A binder for this site on the antibiotic biosynthesis monooxygenase of an Acetobacteraceae bacterium had to reconcile different kinds of chemistry. Valines and phenylalanines formed a nonpolar patch where a helix met the strands, while lysines and acidic residues lay around it. The problem was to cover the patch while leaving the nearby charges either paired or in water.

Target sequence: MAAKAKVTQTSAQRAHKAENKGKDAPKSLYAVITALPGHEAEVSKLLDGMAKNVRAEKGCVRYEIYTLASDPKVFHVEESYKNDKAFQAHVSQEYGKKFNEAIKPIVKDGAAEVVFLTNQK

Starting minibinder, 70 residues: QNTDNYTPEELLRIFKEEFKKIKEDNPYYDEFEELVRDLEISIMYGSTKSESFKLIIERLVELLEIIKSQ

The predicted pose of the binder on its target:
Amino acid sequence: MAAKAKVTQTSAQRAHKAENKGKDAPKSLYAVITALPGHEAEVSKLLDGMAKNVRAEKGCVRYEIYTLASDPKVFHVEESYKNDKAFQAHVSQEYGKKFNEAIKPIVKDGAAEVVFLTNQK
Amino acid sequence: QNTDNYTPEELLRIFKEEFKKIKEDNPYYDEFEELVRDLEISIMYGSTKSESFKLIIERLVELLEIIKSQ
């Protein structure tokens, strides 16, 4: 019993780990968007519209918007997608391209800073 | 240093060409592939002036050095 149960659990653990590796693993990232002074409300409004679109994507797992407690000009967006295919579908959307164009004149460096994450487990 | 003379788009092209030379059974194959994809996405977002972008490039250069030493 114990030896067979131990082997079964180990096999299930290895199969689960293999499924979470590579293109089938969830794709996670966060974006930092720093509004230029006086543009905070406009960035917030653009992000609300973006969130509505992204949350409607079949492959979107998480899209949550925060600001830094210490500085409300700094927006932090936490994102996850079911897998690489879902993330590629997300990045191909026209509304995302329009969002990136709209923020260019009103945020630091004209763009979000994107940071990719790996599941630590 | 030698990456400072290239636009982000040129760097992406160079790393894609280098990736084609890496065999699928190389232990760094999956990491290299993912970093090239992350670099491409960063460029699409315009996230090319960040420390994160610089770190992706630095790791890709480091991986090429490791792979060449094999």

All structures and binding effects described here were predicted by computation, and none was measured.

## Trial 1: S50D

In the S50D variant, the binder's predicted hold on the target was essentially unchanged. The loop serine had rested against target E113, and aspartate kept that contact despite bringing like charges together. Water may have screened the repulsion. The starting sequence remained the working design.

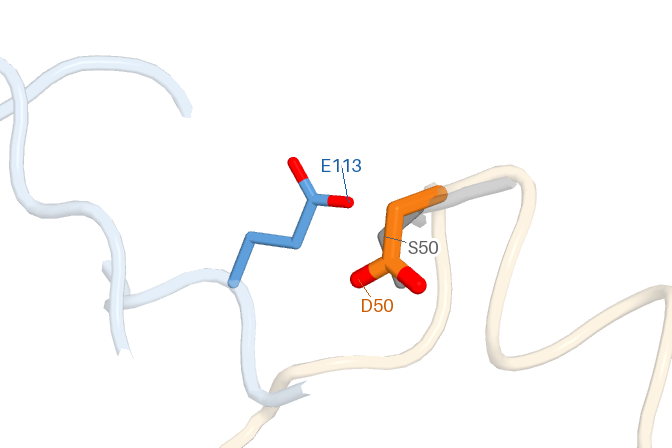
S50D beside target E113, with the old side chain in gray, the new one in orange and the target in blue. These views use one predicted model apiece and draw its polar contacts as dashes; the discussion ignores those that don't recur across predictions.

## Trial 2: R37H

R37H was predicted to make the design bind worse. On the binder's second helix, arginine had formed a salt bridge with target D84, although it also lay near the positive target K23. The shorter, mostly neutral histidine only grazed target D84 and Q88, suggesting that the bridge was worth more than relief from repulsion. Arginine stayed.

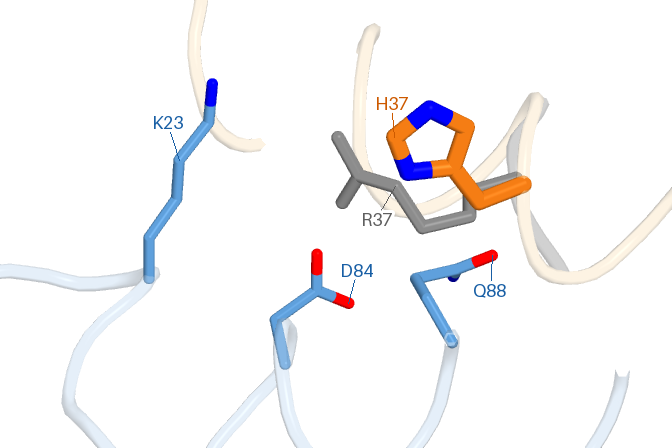
R37H with target K23, D84 and Q88.

## Trial 3: Y45I

Y45I was a predicted gain for binding. Both side chains reached from the second helix to target V114, while binder S47 lost its packing against that valine. The compact, branched isoleucine may have suited the nonpolar surface better than a bulky phenol ring, though the contacts did not establish this. I45 entered the working design.

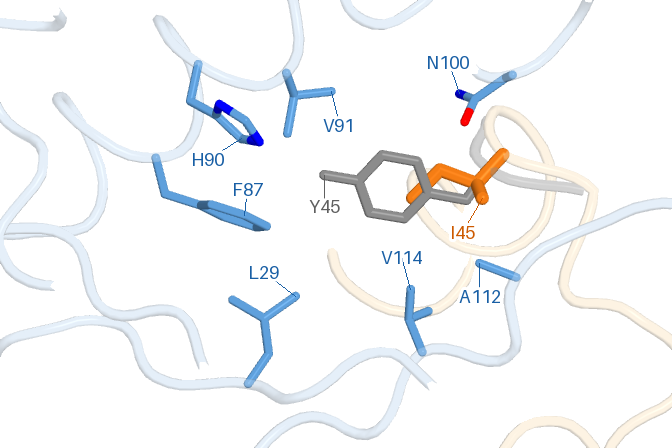
Y45I among target F87, V91, N100 and V114.

## Trial 4: I45M and S50T

With I45M and S50T, the modelled hold on the target was weaker. Methionine still met target V114, and threonine still met target E113. Elsewhere, binder S47 regained its packing with target V114, and binder K49 lost contact with target D109. These shifts singled out neither swap as the cause, and both were dropped.

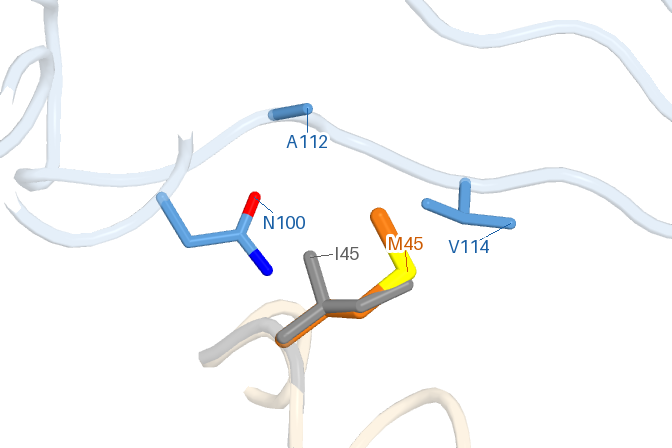
I45M near target N100, A112 and V114.

## Trial 5: E33D and S52A

Together, E33D and S52A made the design bind better in the prediction. Shortening the acid on the second helix reduced a salt bridge with target K23 to a glancing contact, and binder R37 now lay against that lysine. On the third helix, serine's hydrogen bond to the backbone of target V114 disappeared, leaving alanine against target V115.

Polar groups must shed water to pair, so the lost interactions may have been worth little, while a methyl group suited the valine. Neither swap could be credited alone, and both were carried forward.

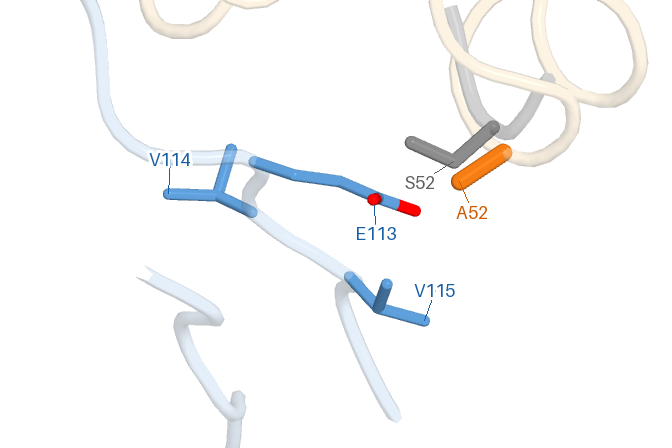
S52A alongside target E113, V114 and V115.

## Trial 6: I41V and S47D

The pair I41V and S47D was a computed gain for binding. Valine, one carbon smaller, preserved the second helix's contacts with target F87, V91 and F116. In the loop, aspartate kept the hydrogen bond to the backbone of target V114 and lost the one to target A112, but lay against both A112 and E113.

Binder A52 also gained packing and a backbone hydrogen bond with target E113, and binder I56 reached target F116. The two swaps may have let the third helix settle closer. Both joined the working design.

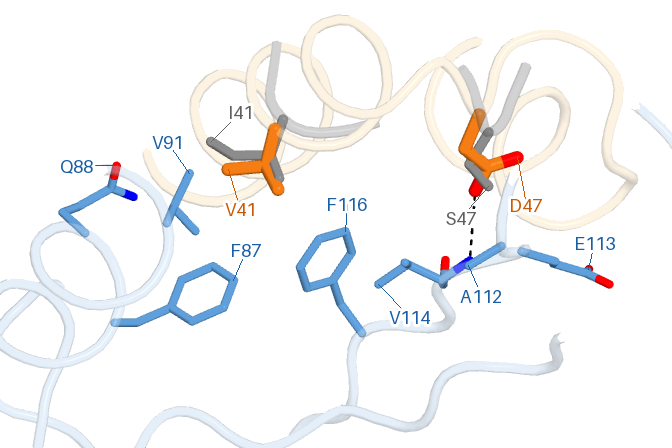
I41V and S47D with target F87, V91, A112, E113, V114 and F116.

## Trial 7: D30E and I45L

In the variant carrying D30E and I45L, the predicted hold was about the same. On the second helix, D30 had made a salt bridge with target K21, whereas glutamate merely brushed target G22. Leucine exchanged isoleucine's packing against target N100 and V114 for light contact with those residues and target V91 and A111. The contacts did not explain why this loosening was tolerated, and neither swap was kept.

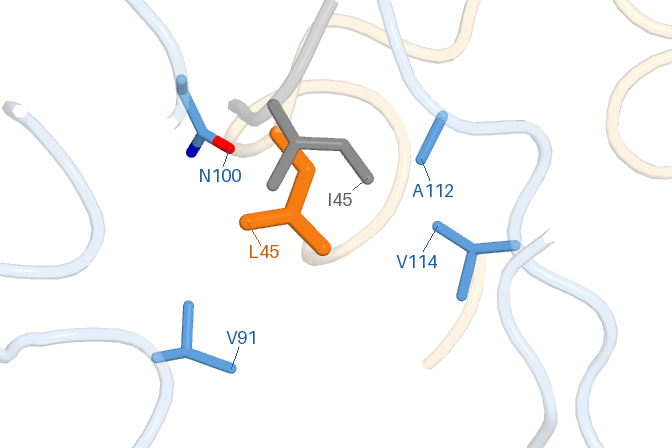
I45L amid target V91, N100, A112 and V114.

## Trial 8: K21G and I45M

The binder swaps K21G and I45M made no appreciable difference to predicted binding. The binder's own position 21, on its first helix, had no lasting target contact before or after. Methionine lost target N100 but retained target V114, which suggested that position 45 could accept several aliphatic shapes. The working design stood.

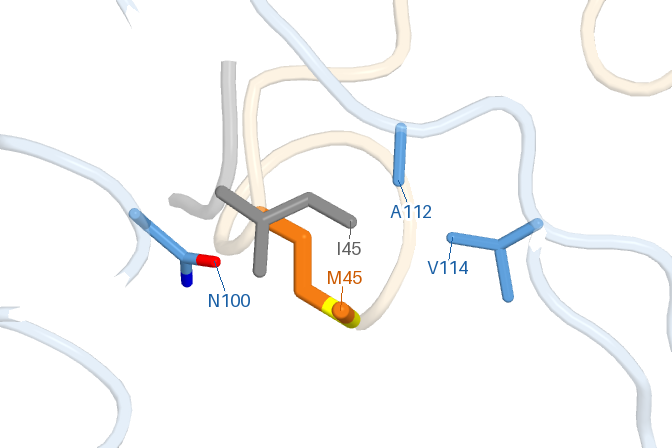
I45M with target N100, A112 and V114.

## Trial 9: E34K and V41L

E34K with V41L was a large predicted loss for binding. Binder E34 had paired with target K27, and binder V41 had sat against target F87, V91 and F116. The variant could not be placed reliably, so its contacts were unknown. Charge reversal probably set lysine against lysine, and leucine may have fitted the patch poorly, but the effects could not be separated. Both swaps were discarded.

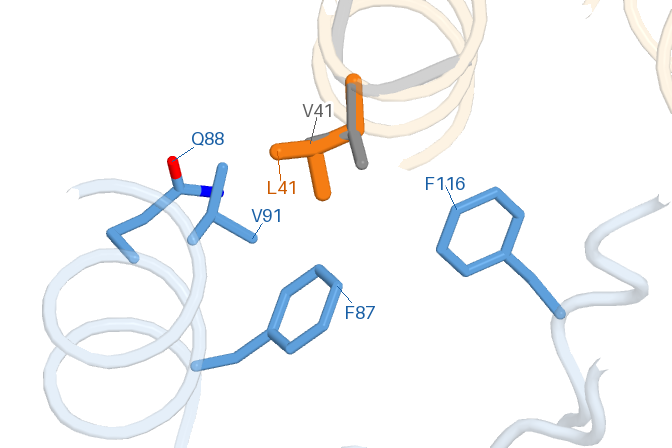
V41L laid onto the earlier design's pose, with target F87, Q88, V91 and F116.

## Trial 10: D30Q and D38M

With D30Q and D38M, the computed hold was far weaker. These second-helix aspartates had formed salt bridges with target K21 and K27, respectively, and binder D38 had also leaned on target F116. No trustworthy arrangement emerged for the variant. Removing both charges may have left too little to complement the target's lysines, and the aspartates were retained.

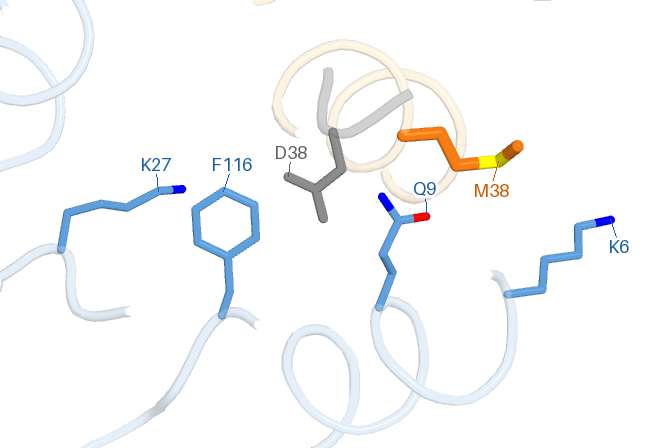
D38M with target K6, Q9, K27 and F116.

## Trial 11: D30E

On its own, D30E was predicted to leave the design binding much as before. The longer acid again gave up the salt bridge with target K21 and only skimmed target G22. That particular bridge therefore seemed dispensable, at least while the negative charge remained. The working design kept D30.

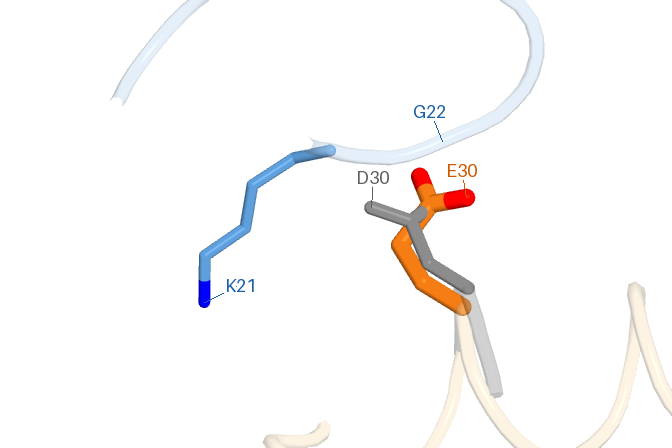
D30E next to target K21 and G22.

## Trial 12: R37W and D38G

R37W with D38G was a severe loss for modelled binding. The original residues had bridged to target D84 and K27, respectively, and the variant's position on the target was uncertain. Neither replacement could form a salt bridge, and glycine, which tends to destabilize helices, had no side chain to offer target F116. Any of these changes could have contributed, and the pair was rejected.

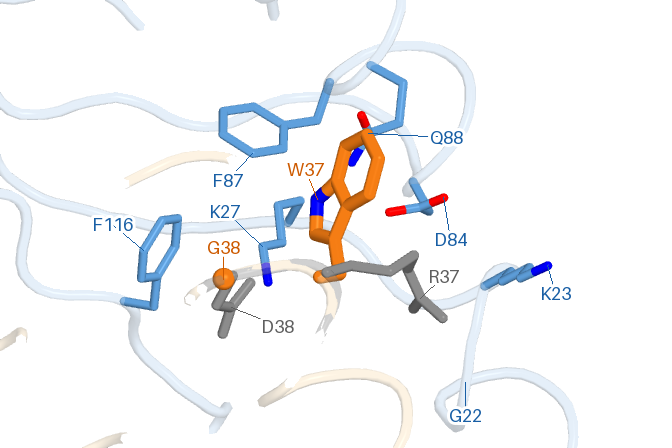
R37W and D38G laid onto the earlier design's pose, with target K23, K27, D84 and F116.

## Trial 13: R37A and V41Y

In the R37A and V41Y variant, the binder's expected hold was weaker. Alanine lost the bridge to target D84 and found no stable partner. Tyrosine kept valine's nonpolar neighbours and added target V114, while binder D33 gained a bridge to target K23. However, binder A52 lost its packing and backbone hydrogen bond with target E113. The new contacts apparently did not repay those lost, and neither swap was adopted.

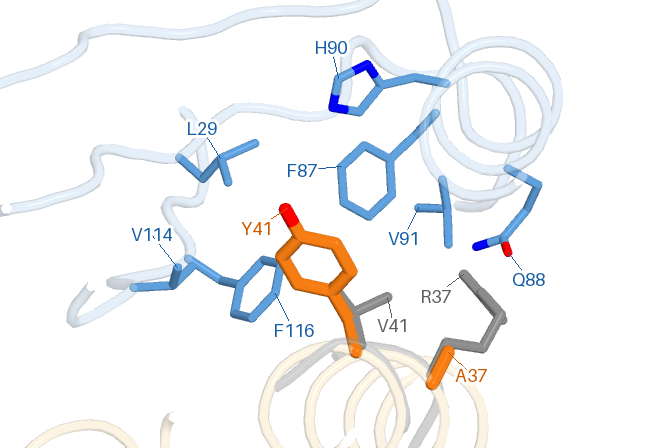
V41Y and R37A with target F87, V91, V114 and F116.

## Trial 14: R37L and D38E

R37L and D38E were predicted to make the design bind far worse. Leucine lay against target Q88 in place of arginine's bridge to target D84, while glutamate bridged to both target R14 and K27 and still touched target F116. The binder shifted, bringing its E34 near the like-charged target D84 and separating its A52 from target E113. An added salt bridge seemed poor compensation for this displacement, so the working design was left alone.

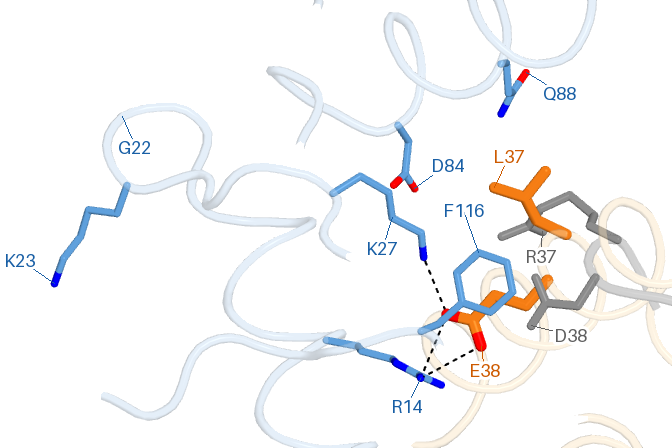
R37L and D38E among target R14, K27, D84, Q88 and F116.

## Trial 15: A52L

A52L was a large computed loss for binding. Leucine still touched target V115 but lost alanine's packing and backbone hydrogen bond with target E113. Because this swap came alone, the loss could be assigned to position 52, where a larger side chain probably held the binder's backbone away from the target strand. Alanine stayed.

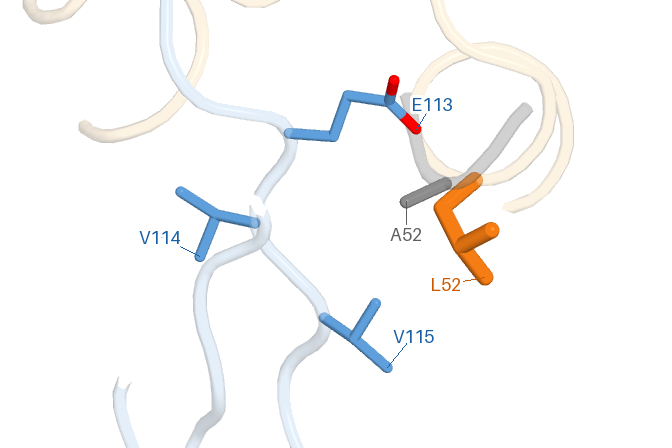
A52L beside target E113, V114 and V115.

## Trial 16: S50H

In the S50H variant, the predicted hold was weaker. Histidine preserved the loop's contact with target E113 and added packing and a hydrogen bond with target D109. These contacts did not account for the decline, although accommodating the ring may have carried a cost. Serine was retained.

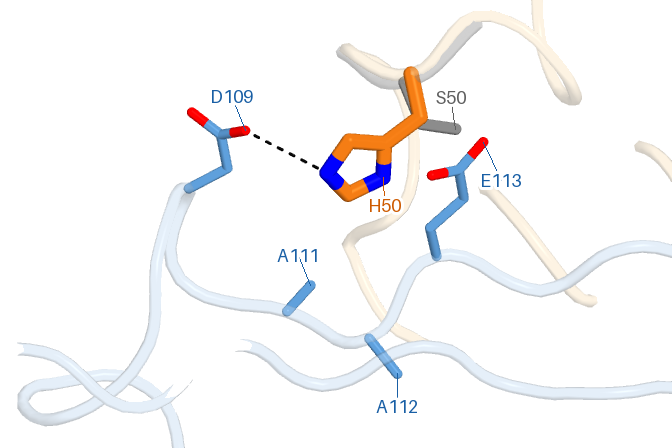
S50H near target D109, A111, A112 and E113.

## Trial 17: R37Y and I45V

R37Y and I45V made the design bind worse in the model. Tyrosine lay against target F87 and Q88 without replacing the bridge to target D84, while valine kept target N100 but no longer reached target V114. The binder also moved on the surface. Either lost contact could have mattered, and neither swap was carried forward.

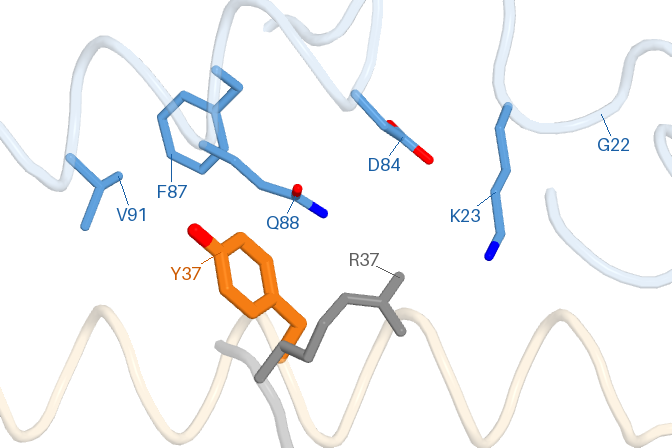
R37Y with target K23, D84, F87 and Q88.

## Trial 18: D38N

D38N was roughly binding-neutral in the prediction. Asparagine, similar in shape to aspartate, replaced the salt bridge to target K27 with a hydrogen bond and stayed against target F116. A neutral polar partner seemed sufficient here, perhaps because binder E34 still offered that lysine a negative charge. The working design kept aspartate.

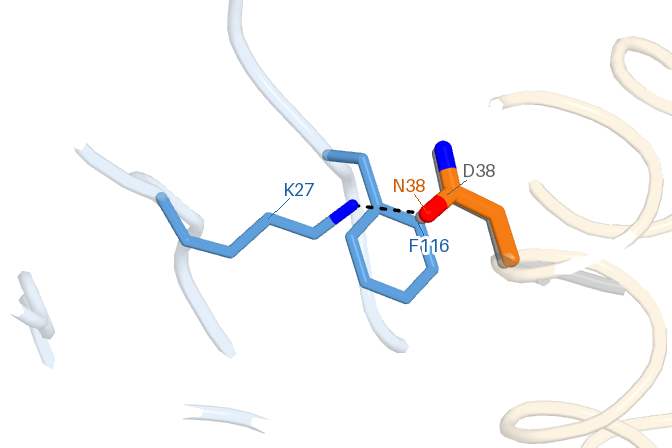
D38N beside target K27 and F116.

## Trial 19: G46Y and A52R

With G46Y and A52R, the modelled hold was far weaker. The loop glycine had only grazed target A111, while alanine had fitted against target E113 and V115. The variant yielded no dependable complex. Arginine may have crowded the strand, as leucine seemed to, and tyrosine may have disfavored a loop shape open to glycine. Both swaps were set aside.

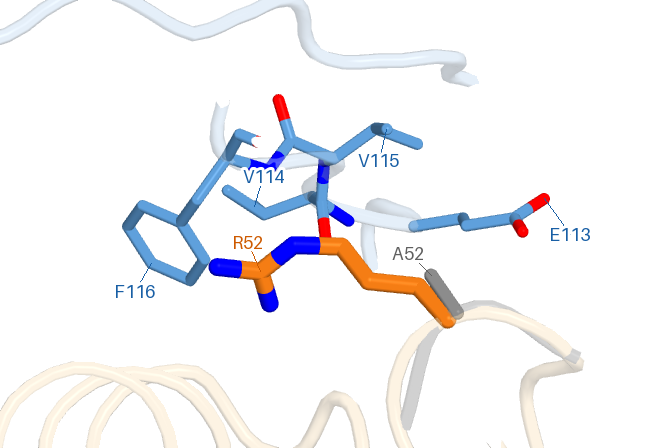
A52R laid onto the earlier design's pose, with target E113, V114, V115 and F116.

## The final design

The best design overall emerged from trial 6 and carried E33D, I41V, Y45I, S47D and S52A. It was predicted to bind far better than the starting design, and its interface was modelled with confidence.

Final sequence: QNTDNYTPEELLRIFKEEFKKIKEDNPYYDEFDELVRDLEVSIMIGDTKSEAFKLIIERLVELLEIIKSQ

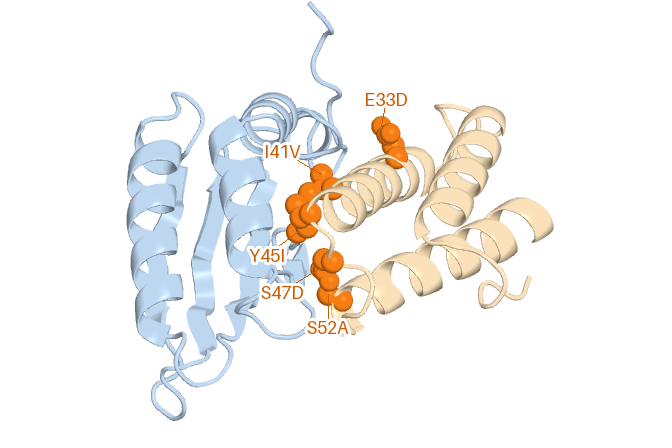
The final complex, with the target in pale blue, the binder in pale orange and side chains that differ from the start as orange spheres.

## What the target wanted

The predictions favored aliphatic side chains over the nonpolar patch. Binder V41 met target F87, V91 and F116, with binder M44 on target V91 and binder I56 on target F116. Facing target V114, binder position 45 did better with isoleucine than tyrosine, and it tolerated leucine or methionine in some combinations. Along the target strand, the preferred arrangement had a small alanine at binder position 52, a backbone hydrogen bond from it to target E113, and binder D47 bonded to the backbone of target V114. Serine or aspartate served at binder position 50.

Around the patch, the predictions favored binder R37 opposite target D84, and binder E34 with aspartate or asparagine at position 38 opposite target K27. They argued against bulk at binder position 52 and against histidine at 37 or 50. Reversing the binder's charge at 34, enlarging 41 or 46, and removing the polar group at 38 also looked unfavorable, although that evidence came only from paired swaps.